# Mutating a minibinder against NusG

The target is the transcription termination/antitermination protein NusG from Eubacteriales.

Target sequence: MKKEKWYALFVESNKEKKVKQLLEKTMAQDYKIIIPTRELKERKNGKWYHKKRKLFPGYVLIKGYIDTQAYHDIKNTPGIVEVLKTNEELLTIDEKELEVLKLLIDNKDNNIGVSKLYKEDDTIQIIEGPLKGLEGYIVHVNHRKGRAKVKINFMNDERIVELGVEIVEKIQSQT

Starting binder: PSDLQAKIISLFNQMAAYQSGEPDDQDAYERAMSEASEALKEVDSKEFFEELFARFGDNAMFAALLRYAFAKYLERLAQ

Here is the predicted structure of the unmutated complex.
Amino acid sequence: MKKEKWYALFVESNKEKKVKQLLEKTMAQDYKIIIPTRELKERKNGKWYHKKRKLFPGYVLIKGYIDTQAYHDIKNTPGIVEVLKTNEELLTIDEKELEVLKLLIDNKDNNIGVSKLYKEDDTIQIIEGPLKGLEGYIVHVNHRKGRAKVKINFMNDERIVELGVEIVEKIQSQT
Amino acid sequence: PSDLQAKIISLFNQMAAYQSGEPDDQDAYERAMSEASEALKEVDSKEFFEELFARFGDNAMFAALLRYAFAKYLERLAQ
Repeated sequence: MKKEKWYALFVESNKEKKVKQLLEKTMAQDYKIIIPTRELKERKNGKWYHKKRKLFPGYVLIKGYIDTQAYHDIKNTPGIVEVLKTNEELLTIDEKELEVLKLLIDNKDNNIGVSKLYKEDDTIQIIEGPLKGLEGYIVHVNHRKGRAKVKINFMNDERIVELGVEIVEKIQSQT
Repeated sequence: PSDLQAKIISLFNQMAAYQSGEPDDQDAYERAMSEASEALKEVDSKEFFEELFARFGDNAMFAALLRYAFAKYLERLAQ
């Protein structure tokens, strides 16, 4: 029985989209190829804009069974630097890492949307969005920028990623 | 260390800082990746590659970048 796994492809700077397109043309249909993004709020000329930014710059993620032929096809794709490995073994995304990523990333467009949060004193509560249920991963909130620093593991490395948040004030209801 | 070597070490430290959440400028990170890739093409010292692997090789992405650059260095020696 073939076991499908997730791998990280390290690619040349700014070639993530081109590599994804090339792989989609040359690989069998049973491979899933994604470039995860996160939605951030950015200010330009006094106005706020939502922009998608790469979650892991320099990486393209691929799910599938990678045998010798698939490995050669990937490695020979223009823009590929390496299928990430340690010694002689390909690195895979660990199941715990995948669980967190799957909870954060919207399957439809492989994007992490903005979460709504309420902050009272030293307590952060996620009201809505991908961070709901993952509050323990939040290590810092930048209220001015509307961003939360979230600690995750990726390819056996601990990483800090910034995710978009909308900070809302609690509306007191009369009780 | 030469000016080139100091530049490369600085670029790798910048990339490492971004991965740990500091600074928070993705455009600068991607420029550092591109600049490091270009600067590594000019390295003609096996000893410096060994130093880079010793310093940065535990990071999977940095190790991959260094393996690629070192292979190109070996190709230059074979010409």

All structures and binding changes here are computed predictions, not laboratory measurements.

## Trial 1: Y29W

Q: Is predicted binding to NusG preserved in the Y29W variant?

A: No, it falls sharply. The binder's Y29, on helix 2, rests against target P57. With tryptophan, the binder cannot be placed reliably, perhaps because the larger ring does not fit there. The starting design remains the reference, the best design so far, on which each trial builds.

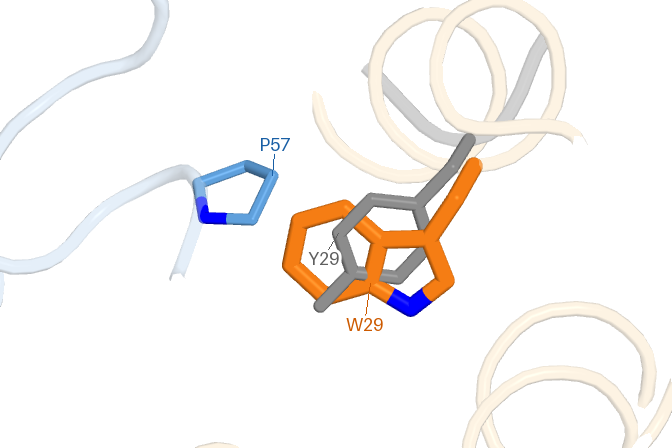
Y29W beside target P57, with the old side chain gray, the new one orange and the target blue. Each close-up shows one of several predicted models, with close polar atoms joined by dashes; the text follows the consensus of the predictions, so the two can differ.

## Trial 2: S34A

Q: Does S34A cost us any predicted binding?

A: No, it gains, and S34A joins the reference. Both serine and alanine only graze target S13. Elsewhere, binder Q26 gains a hydrogen bond to the target's K54 backbone, while binder Y18 loses one to target R38. Alanine may steady helix 2, but the local contacts don't explain the gain.

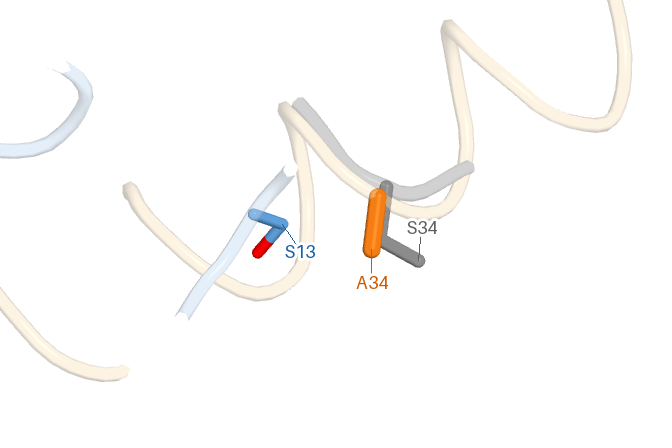
S34A beside target S13.

## Trial 3: D24T

Q: Is the D24T variant expected to keep, gain or lose binding?

A: It is likely to lose binding, so the reference stands. Loop residue D24 forms a salt bridge with target K145, though it also lies near the negatively charged target E162. Threonine makes no lasting contact. In this background, losing the bridge may outweigh relieving the repulsion.

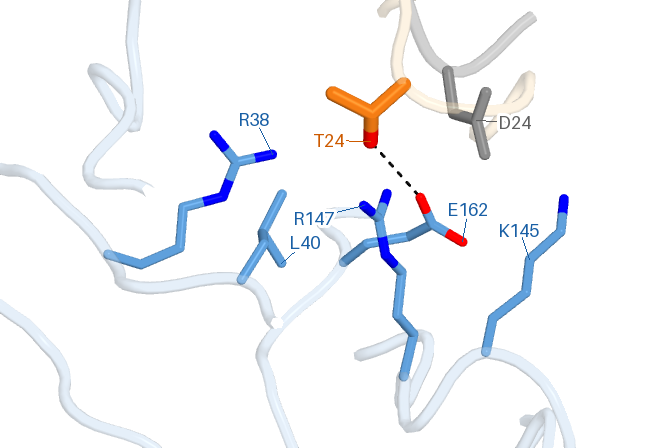
D24T with target residues including K145, R147 and E162.

## Trial 4: Q26I+E30D+M61V+R67Y

Q: Does predicted binding survive Q26I+E30D+M61V+R67Y?

A: No, it drops steeply, and the binder docks differently. On helix 2, position 26 trades hydrogen bonds to target R38 and K54 for packing against E42, and position 30's salt bridge moves from target K54 to R53. On helix 4, position 61 leaves target F10 and Y59 for P57, while position 67 leaves target E82 for M155 and R159. No single mutation can be blamed, and none is kept.

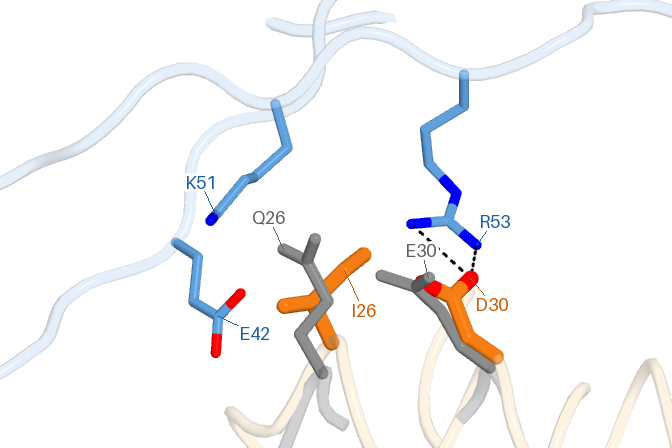
Q26I and E30D with target E42, K51 and R53, the old binder overlaid on the new pose.

## Trial 5: G21Y+Q26I+A34H+R67Q

Q: Is there a predicted cost to G21Y+Q26I+A34H+R67Q?

A: Yes, a large one, and the reference is unchanged. No dependable pose emerges, so only the old contacts offer clues. Isoleucine cannot reproduce Q26's side-chain hydrogen bonds, glutamine lacks R67's charge for pairing with target E82, and tyrosine may disturb the loop where G21's backbone bonds to target K149.

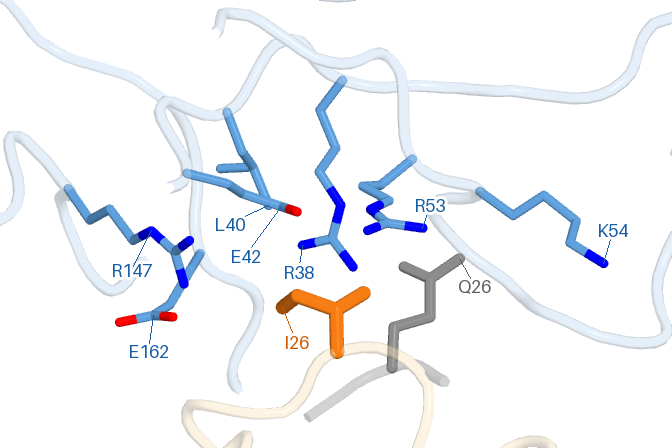
Q26I with target residues including R38, R53 and K54.

## Trial 6: Q19L+P23D+D24T+A60Q

Q: Should we expect Q19L+P23D+D24T+A60Q to keep, gain or lose binding?

A: Expect a large gain, and all four mutations enter the reference. On helix 4, A60 hardly reaches the target, whereas the longer Q60 packs against target L91 and D157 and hydrogen-bonds to D157 through its own backbone. Binder L19 retains the backbone pairing with target I160, and position 23 still has no stable partner.

T24 gives up the bridge to target K145 but touches E162 without repulsion. D24T alone is unfavorable, so its companions may either offset it or change its setting. Q60 is a plausible contributor, though its effect is not isolated.

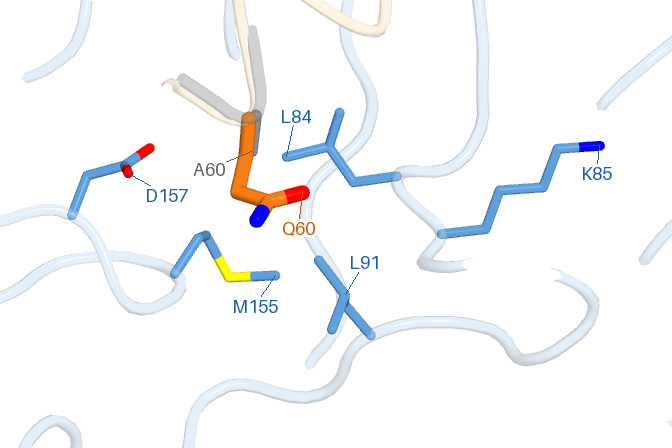
A60Q with target residues including L84, L91 and D157.

## Trial 7: P1M+Y29H+D58N+A69N

Q: Is modelled binding preserved with P1M+Y29H+D58N+A69N?

A: Preserved and improved, making this the new reference. H29 lies against target P57 as tyrosine does, position 58 still only brushes target D157, and positions 1 and 69 make no persistent contact. Elsewhere, binder E30 gains a backbone hydrogen bond to target S13, and R67 settles against target K85. The mutated residues' own contacts leave the improvement unexplained.

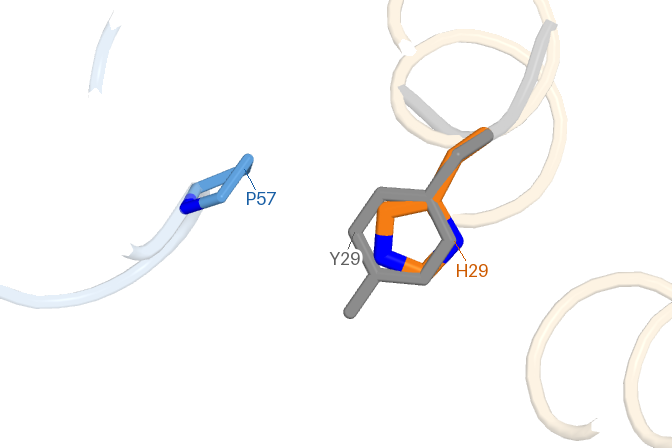
Y29H beside target P57.

## Trial 8: A16S+T24D+N59T+Q60R

Q: Does A16S+T24D+N59T+Q60R cost us anything?

A: Yes, binding is predicted to weaken, and the set is dropped. R60 adds contacts with target M155, but T59 loses asparagine's hydrogen bond to target D157. D24 restores both the bridge to target K145 and the like-charge encounter with E162, while position 16 stays unengaged. Binder M33 and R67 also lose packing against target F10 and K85, respectively. Together, the losses apparently outweigh the additions.

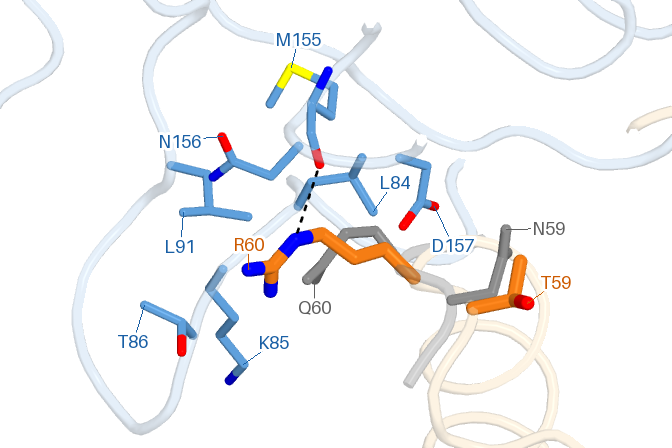
Q60R and N59T with target residues including L91, M155 and D157.

## Trial 9: G21W+A34V+L65K+R67Y

Q: Is G21W+A34V+L65K+R67Y expected to keep, gain or lose binding?

A: It is likely to lose heavily, so the reference stays. The variant has no trustworthy pose, and several causes are plausible. L65K puts a charge where leucine meets the hydrophobic target F10, R67Y removes the positive partner of target E82, and G21W adds bulk to the loop beside target K149.

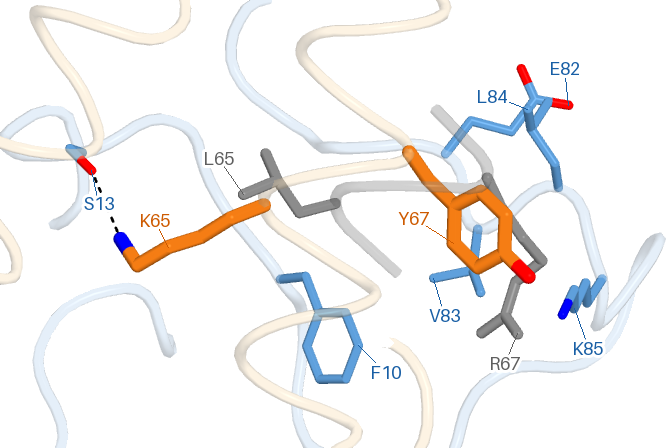
R67Y and L65K with target residues including F10, E82 and K85.

## Trial 10: T24I+A34V+R67Q+Y68W

Q: Does predicted binding hold up with T24I+A34V+R67Q+Y68W?

A: No, it is greatly reduced, and nothing carries forward. Binder I24, V34 and W68 keep their respective target neighbors, E162, S13 and V81. Q67, however, loses arginine's salt bridge to target E82 along with its hydrogen bond and packing at K85. That makes R67Q the leading suspect, although it is not tested alone.

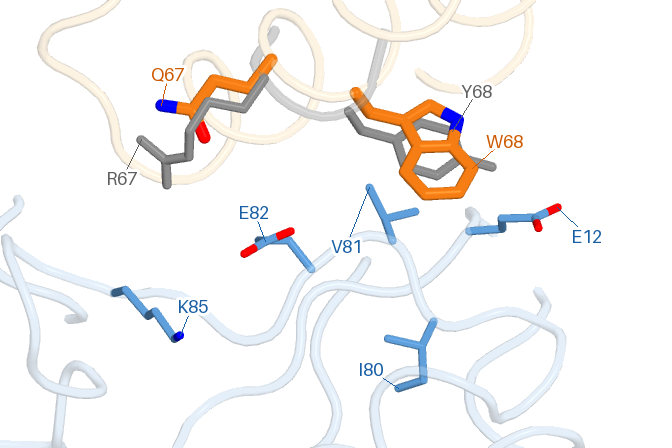
R67Q and Y68W with target residues including V81, E82 and K85.

## Trial 11: E30Y

Q: Does E30Y carry a cost in computed binding?

A: Yes, a severe one, so E30 stays. This helix 2 glutamate pairs with target K54, which neutral tyrosine cannot do by charge. Y30 still touches target P57 but hydrogen-bonds to R159 in a shifted pose. Binder L19, G21 and T24 lose their contacts with target I160, K149 and E162, and new contacts from binder Y18 and L19 appear not to compensate.

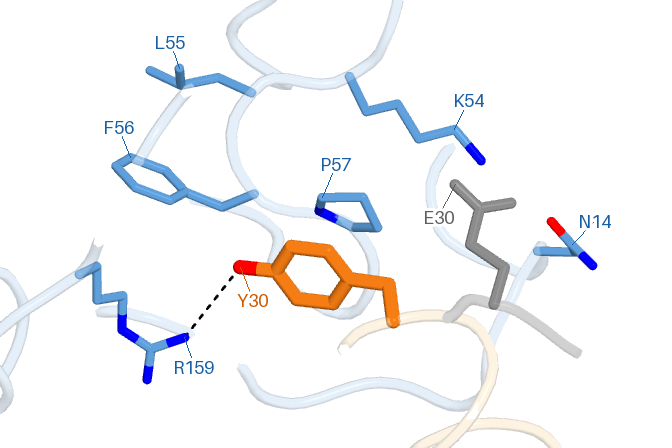
E30Y with target residues including K54, P57 and R159.

## Trial 12: L19Y+L65V+R67L+Y68W

Q: What is expected for L19Y+L65V+R67L+Y68W: binding kept, gained or lost?

A: Likely a loss, leaving the reference in place. Y19 preserves the backbone bond to target I160 and adds packing against R159, while W68 spreads across target V81, E82 and V83. But the shorter V65 no longer reaches target F10, and L67 forfeits the links to target E82 and K85. Binder M33 and Q60 shed contacts too. Extra aromatic packing seems insufficient to cover these losses.

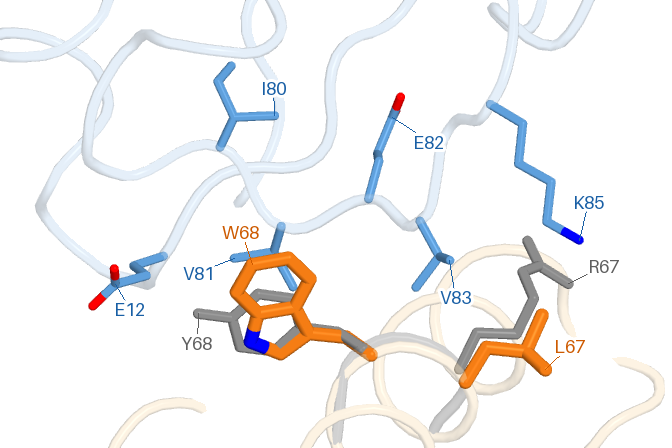
Y68W and R67L with target residues including V81, E82, V83 and K85.

## Trial 13: R67E

Q: Is predicted binding preserved in the R67E variant?

A: No, it is reduced, and arginine is retained. R67 bridges to target E82, lies along K85 and hydrogen-bonds to that lysine's backbone. Glutamate does none of this and has the same charge as E82. Binder M33 and Q60 also lose packing. This single mutation supports the inference that the site suits a long, positive side chain.

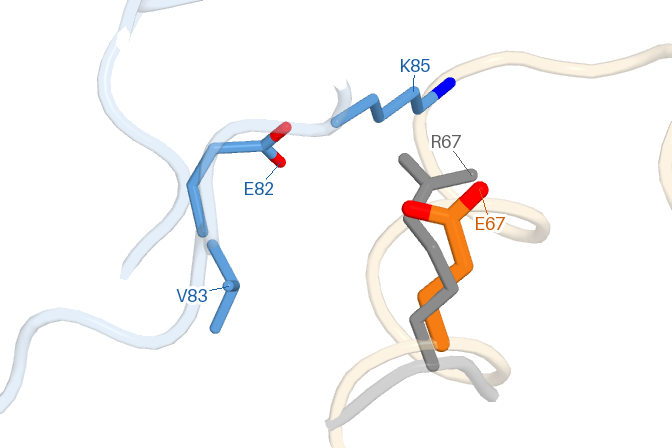
R67E with target E82, V83 and K85.

## Trial 14: Q26E

Q: Does Q26E cost us anything in binding?

A: Yes, a loss is predicted, so Q26 remains. Glutamate turns the hydrogen bond with target R38 into a salt bridge and still touches R53, but loses target P57 and the bond to K54's backbone. Glutamine's amide can both donate and accept hydrogen bonds, which may matter more here than a complementary charge.

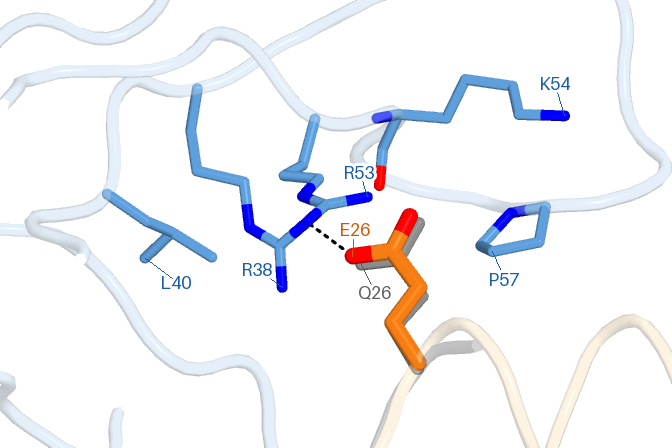
Q26E with target residues including R38, R53, K54 and P57.

## Trial 15: D27E+Q60E+R67W+Y68L

Q: Is D27E+Q60E+R67W+Y68L predicted to keep, gain or lose binding?

A: A large loss is likely, and the set is discarded. With no reliable placement of the binder, explanations are tentative. E60 may repel target D157, and W67 cannot form a salt bridge with target E82. E27 and L68 also reshape side chains that meet target R53 and V81.

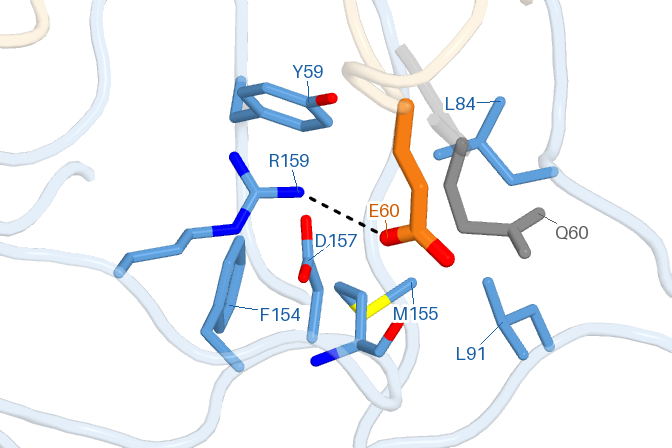
Q60E with target residues including L91, M155 and D157.

## Trial 16: G21I

Q: Is modelled binding preserved with G21I?

A: No, it is much weaker, and glycine stays. I21 leans on target I160 in place of glycine's backbone bond to target K149. The effects reach helix 2, where binder Q26 and H29 both leave target P57. The loop may depend on glycine's small size or flexibility.

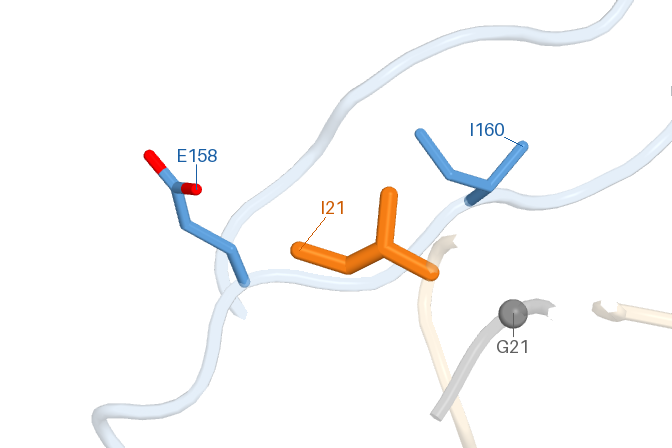
G21I with target E158 and I160, the old binder overlaid on the new pose.

## The resulting design

The best design overall comes from trial 7 and carries P1M+Q19L+P23D+D24T+Y29H+S34A+D58N+A60Q+A69N. Its interface is modelled with confidence, and its predicted binding is far better than the starting design's.

Final binder: MSDLQAKIISLFNQMAAYLSGEDTDQDAHERAMAEASEALKEVDSKEFFEELFARFGNNQMFAALLRYNFAKYLERLAQ

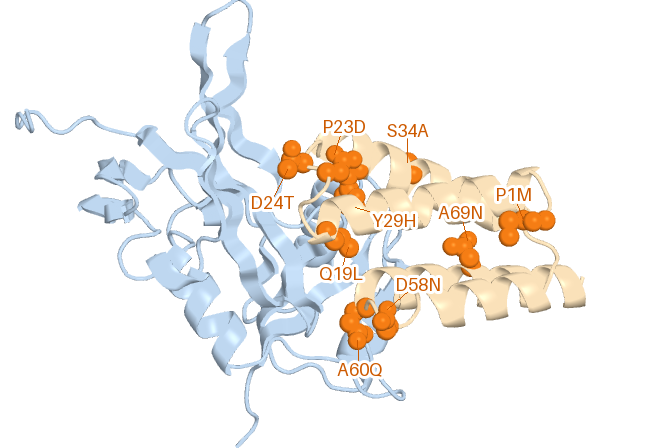
The final complex, with the target pale blue, the binder pale orange and side chains that differ from the start as orange spheres.

## What NusG wants from a binder

On helix 2, the predictions favor specific polar partners: glutamine at 26 for target R38 and the K54 backbone, and glutamate at 30 for K54's charge. Binder D27 pairs with target R53, and position 29 accommodates histidine or tyrosine against target P57.

Around target F10, the favored design places hydrophobic M33, M61, A64 and L65, with Y68 against target V81, though none is tested alone. Arginine is preferred at 67, facing target E82 and K85, as every variant that replaces it fares worse. Near target D157, neutral polar N59 and Q60 appear suitable, on evidence from combined mutations.

From the end of helix 1 into the loop, the backbone does much of the work. Position 19 bonds to target I160 with several different side chains, whereas glycine is favored at 21, beside target K149. The choice at 24 appears to depend on context.

The predictions argue against bulk at 21, tryptophan at 29, tyrosine at 30 and negative charge at 26 or 67. More tentatively, they discourage shortening or charging the side chains that cover target F10.